# Nanobody variants against a putative transcriptional regulator from Natrinema

Target, possibly one domain of the regulator: MGNKWDPVVIYRLLEHGSLRFSDLRKSTSGISSKSLSKSLKTLEENHLIERTVVSERPHHVTYRLTDHGEAIEPVIRAMEDWGDEYLCSMIKETKRGQEPTERDP

Starting nanobody: EVQLVESGGGVVQPGGSLRLSCAASGFSISFNRMYWYRQAAGIERELIAAISDTGRASYVDSVKGRFTISRDNSENTMYLQMNSLRAEDTGLYYCARAEGGGFLFPGAGGYISWGQGTLVTVSS

The site was largely helical. Target Y11, R12, E15 and H16 met the binder's CDR loops, E80 and D84 faced binder arginines, and L87, C88 and I91 offered a nonpolar patch. Numbering is sequential along each chain, rather than by an antibody scheme. All structures and outcomes were computed, not measured. Each round mutated the baseline, the best design so far.

## Round 1

Binder D53 formed a salt bridge with target R12 and hydrogen bonds with Y11 and H16, while binder Y111 grazed target D104. Changing D to R at position 53 and Y to D at 111 seemed to hurt predicted binding. No reliable pose emerged; repulsion from R12 may have contributed.

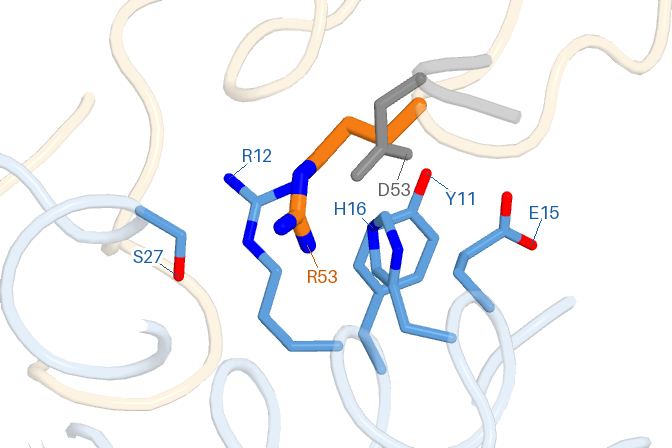
D to R at 53 on the earlier pose, near target R12 and H16, with the old side chain gray, the new orange and target residues blue. Here and below, any dashes link polar atoms that lie close in one sampled model; the text follows the consensus of the predictions, so the two can differ.

## Round 2

F to L at position 31 and F to Y at 103 replaced rings touching target H16 and S27, and Y11 and E80, respectively. Modeling suggested looser binding than the baseline. The pose was uncertain, and neither mutation could be singled out.

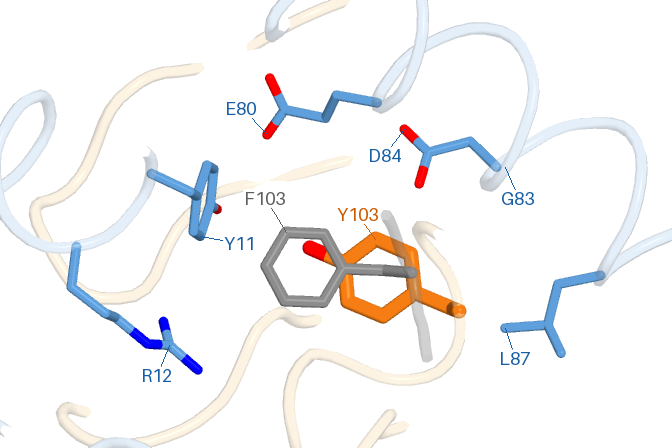
F to Y at 103, near target Y11 and E80.

## Round 3

D to G at position 53 removed the side chain paired with target R12. Predicted affinity decreased. Although no dependable pose resulted, this lone mutation suggested that the aspartate's polar contacts mattered.

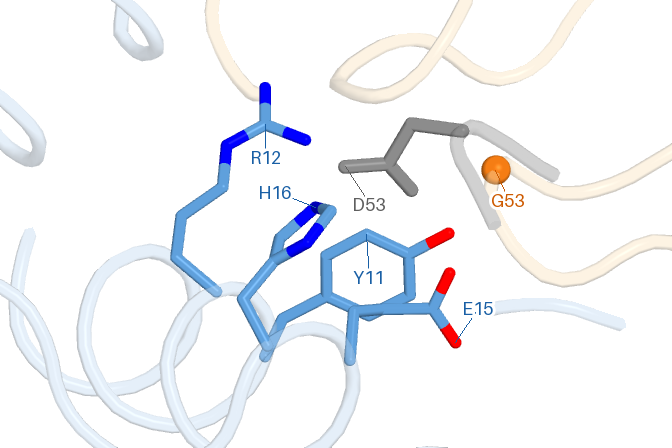
D to G at 53, near target Y11, R12 and H16.

## Round 4

Binder S30 brushed target H16, while binder Y35 hydrogen-bonded to target D84 and touched L87. S to R at position 30 with Y to M at 35 appeared to hurt in the prediction. The unsettled complex offered no explanation.

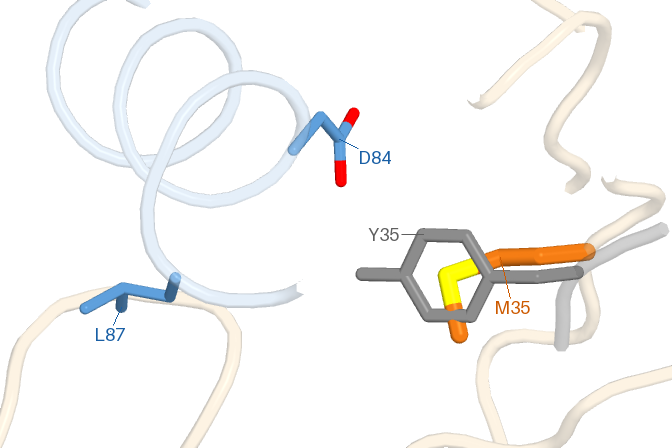
Y to M at 35, near target D84 and L87.

## Round 5

Y to R at position 111 altered a residue that scarcely reached target D104. The modeled complex suggested essentially unchanged binding, and the baseline stayed. The arginine found no lasting partner, and losing the salt bridge between binder E44 and target K92 apparently cost little.

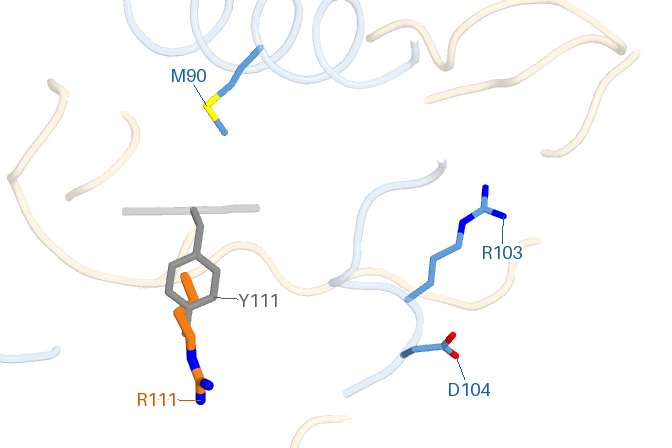
Y to R at 111, near target R103 and D104.

## Round 6

S to F at position 30 and Y to H at 35 revisited the residues beside target H16 and D84, respectively. The pair lowered predicted affinity. With no trustworthy pose, the cause could have lain at either position.

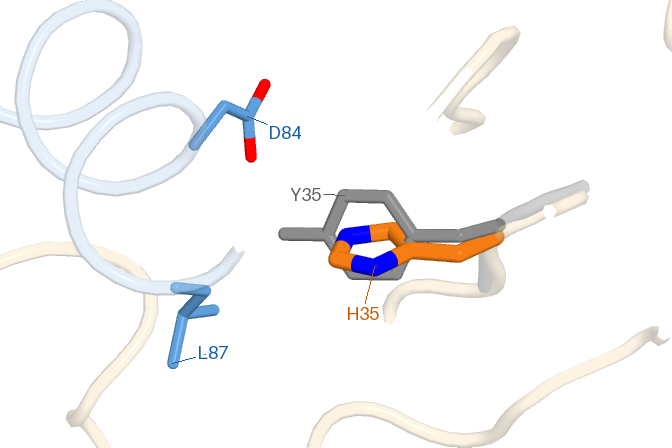
Y to H at 35, near target D84 and L87.

## Round 7

In CDR3, E99 had no stable partner, whereas P106 rested against target W82 and Y86. E to D at position 99 with P to I at 106 seemed to harm computed binding. Placement was uncertain; proline's rigidity may have supported the loop.

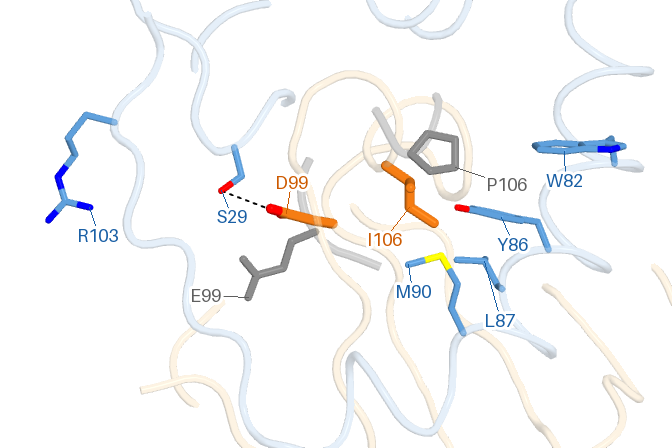
P to I at 106 and E to D at 99, with target S29, W82 and Y86.

## Round 8

Binder R33 formed salt bridges with target E80 and D84, and binder G100 skimmed target R12 and S29. With R to H at position 33 and G to Y at 100, modeling suggested much looser binding. No clear pose formed, but a shorter, mostly neutral histidine would probably replace those bridges poorly.

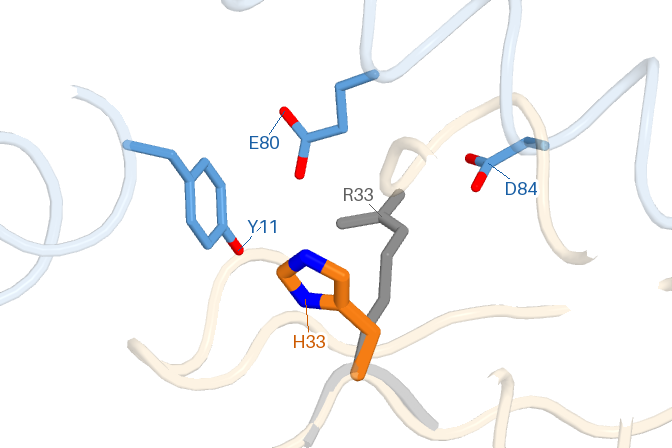
R to H at 33 on the earlier pose, near target E80 and D84.

## Round 9

F to Y at position 31 added a hydroxyl to the CDR1 ring touching target H16 and S27. Predicted affinity increased, and this became the baseline. The ring now lay against target K26 and S27, polar neighbors that perhaps suited tyrosine better.

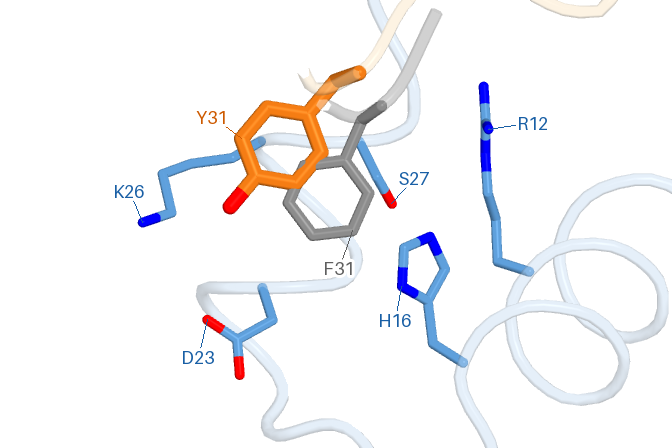
F to Y at 31, near target H16, K26 and S27.

## Round 10

S to K at position 58 and A to L at 108 lengthened residues in marginal contact with target D84, and with K4 and W5, respectively. The change seemed to help predicted binding, and both mutations were kept. The lysine formed salt bridges with target D81 and D84, while the leucine leaned against K4. Either charge pairing or added packing could explain the gain.

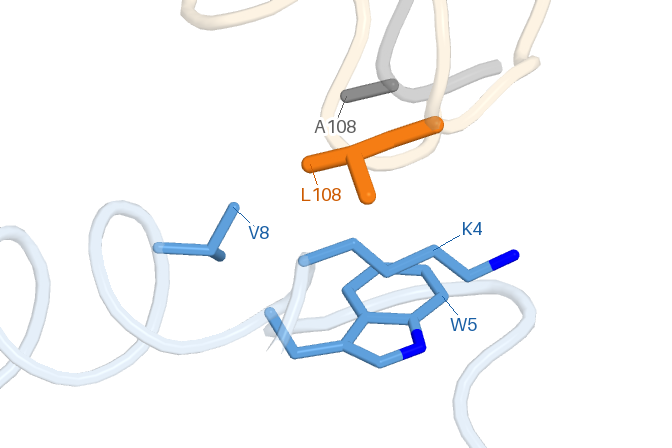
A to L at 108, near target K4, W5 and V8.

## Round 11

Y to W at position 31 enlarged the ring beside target K26 and S27, and D to K at 53 reversed the charge facing target R12. Modeled binding was far looser. No pose was reliable, though repulsion between lysine and R12 was a plausible contributor.

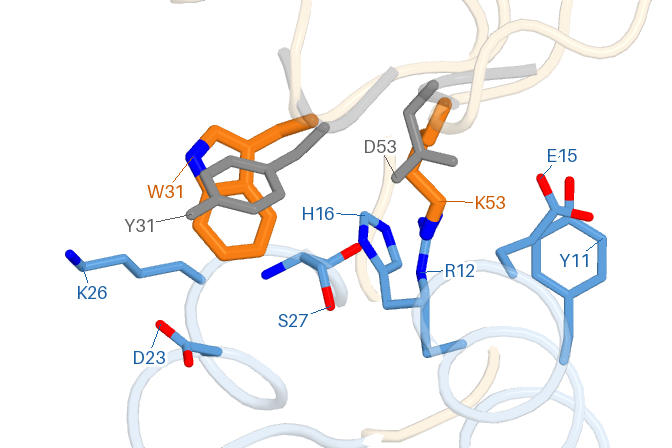
Y to W at 31 and D to K at 53 on the earlier pose, near target R12, K26 and S27.

## Round 12

Binder R97 lacked a consistent contact, and L108 touched target K4. R to Y at position 97 with L to I at 108 left predicted affinity about the same, and neither was kept. Isoleucine met target W5 and V8 instead, possibly an even trade.

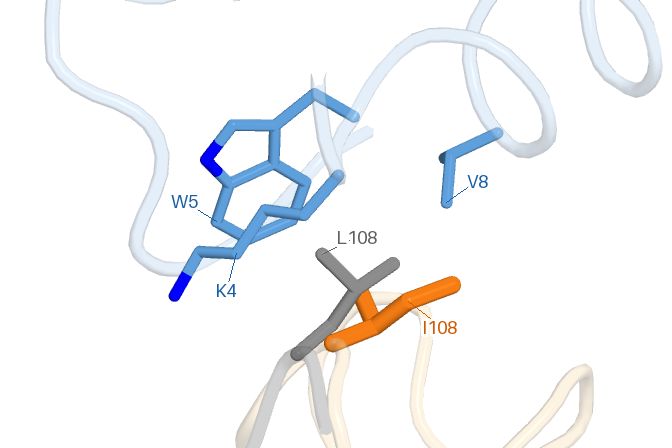
L to I at 108, near target K4, W5 and V8.

## Round 13

R to A at position 33 and K to R at 58 changed the residues bridging to target E80, D81 and D84. This seemed to hurt predicted binding greatly. The pose shifted, and alanine held no contact. The new arginine paired with target E80 and D84 but apparently could not substitute for binder R33.

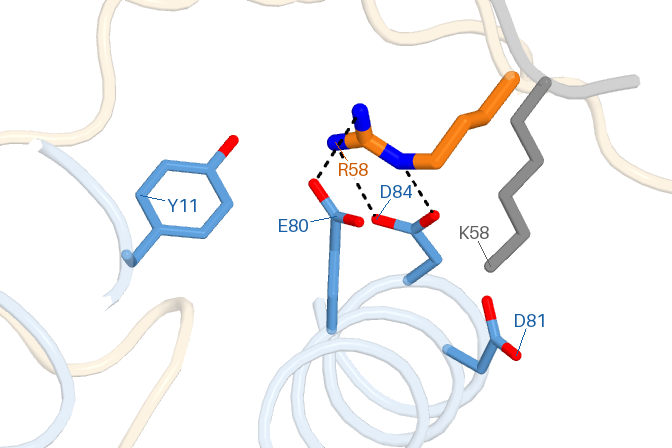
K to R at 58, near target E80, D81 and D84.

## Round 14

Binder Y31 touched target K26 and S27, while binder R56 bridged target E15 and E80. With Y to S at position 31 and R to Y at 56, modeling suggested much weaker binding. The pose was unresolved; lost ring packing, lost charge or both may have been responsible.

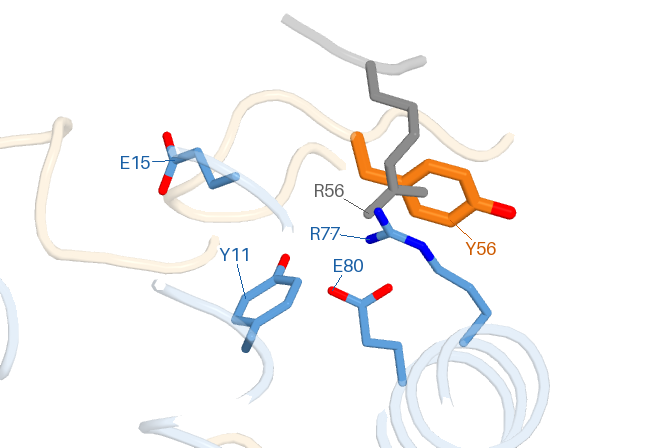
R to Y at 56, near target E15, R77 and E80.

## Round 15

R to V at position 56 replaced only the arginine linking target E15 and E80. Computed affinity fell. Valine made no lasting contact, suggesting that the salt bridges had outweighed any repulsion from nearby target R77.

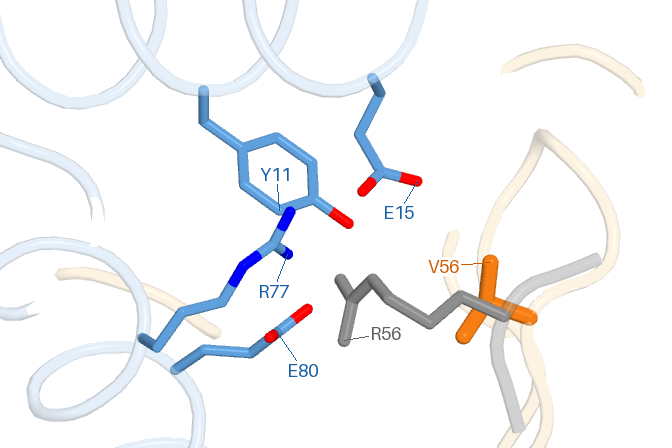
R to V at 56, near target E15, R77 and E80.

## Round 16

D to R at position 53, now alone, changed the partner of target R12 and H16. It appeared to hurt predicted binding severely. No credible pose remained, but the result fitted a preference for negative charge beside R12, despite the neighboring target E15.

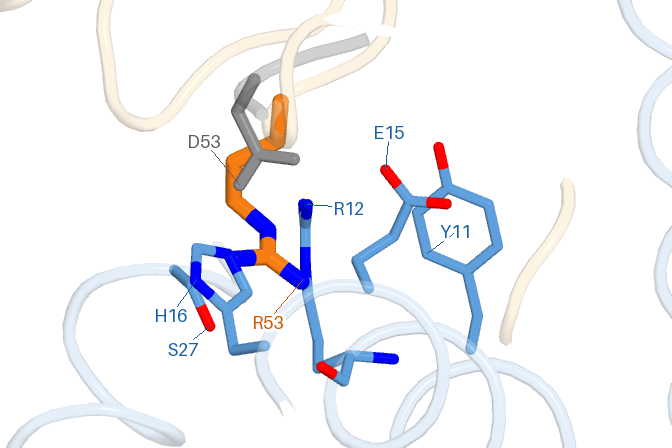
D to R at 53 on the earlier pose, near target R12, E15 and H16.

## Round 17

Y to P at position 35 and Y to L at 111 replaced tyrosines that hydrogen-bonded to target D84 and grazed R103, respectively. The modeled complex suggested tighter binding, and both entered the baseline. Proline contacted target L87 and leucine met target P100. Binder Y37 and R45 gained hydrogen bonds to the target backbone at D84 and C88, respectively. Smaller side chains may have let the framework settle closer, though neither mutation was tested alone.

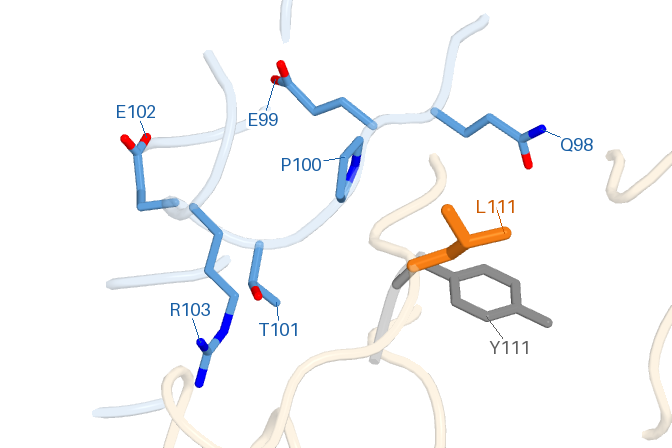
Y to L at 111, near target P100 and R103.

## Round 18

D to R at position 53 and R to Y at 56 replaced the CDR2 partners of target R12, E15 and E80. Predicted affinity dropped sharply. The binder could not be placed reliably, probably because the loop no longer complemented those charges.

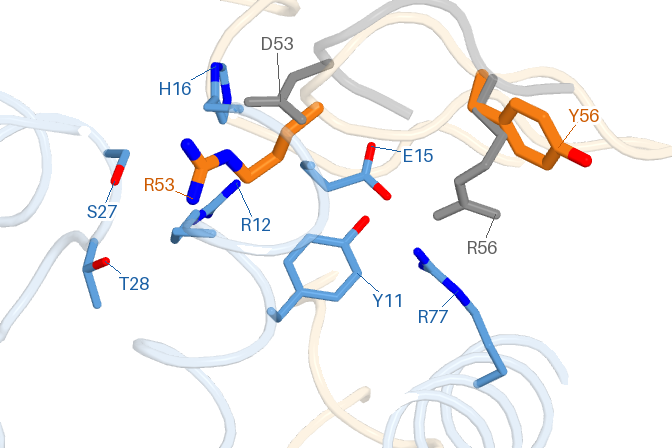
D to R at 53 and R to Y at 56 on the earlier pose, near target R12, E15 and R77.

## What the predictions favored

The best design came from round 17 and carried Y31, P35, K58, L108 and L111. It ranked far above the start, with moderate confidence in its predicted interface.

Final nanobody: EVQLVESGGGVVQPGGSLRLSCAASGFSISYNRMPWYRQAAGIERELIAAISDTGRAKYVDSVKGRFTISRDNSENTMYLQMNSLRAEDTGLYYCARAEGGGFLFPGLGGLISWGQGTLVTVSS

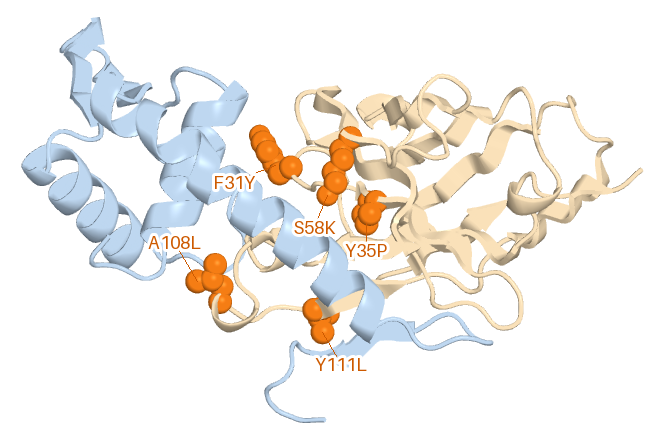
The final complex, with the target pale blue, the binder pale orange and side chains differing from the start as orange spheres.

The predictions favored matched charges: binder aspartate at 53 facing target R12, arginine at 56 between target E15 and E80, and arginine at 33 against target E80 and D84. Single mutations supported positions 53 and 56, whereas the case for 33, and for lysine at 58 beside target D81 and D84, rested on paired changes.

Around these charges, tyrosine was preferred to phenylalanine at binder position 31. Proline at 35 and leucines at 108 and 111 belonged to favored pairs. In the final model, binder L104 and P106 covered nonpolar target residues including V8, M79 and W82, while binder Y37, I112 and W114 gathered around the target stretch from L87 to I91, suggesting a need for hydrophobic or aromatic side chains there.

The predictions argued against glycine or positive charge at binder position 53, and against giving up the arginines at 33 and 56.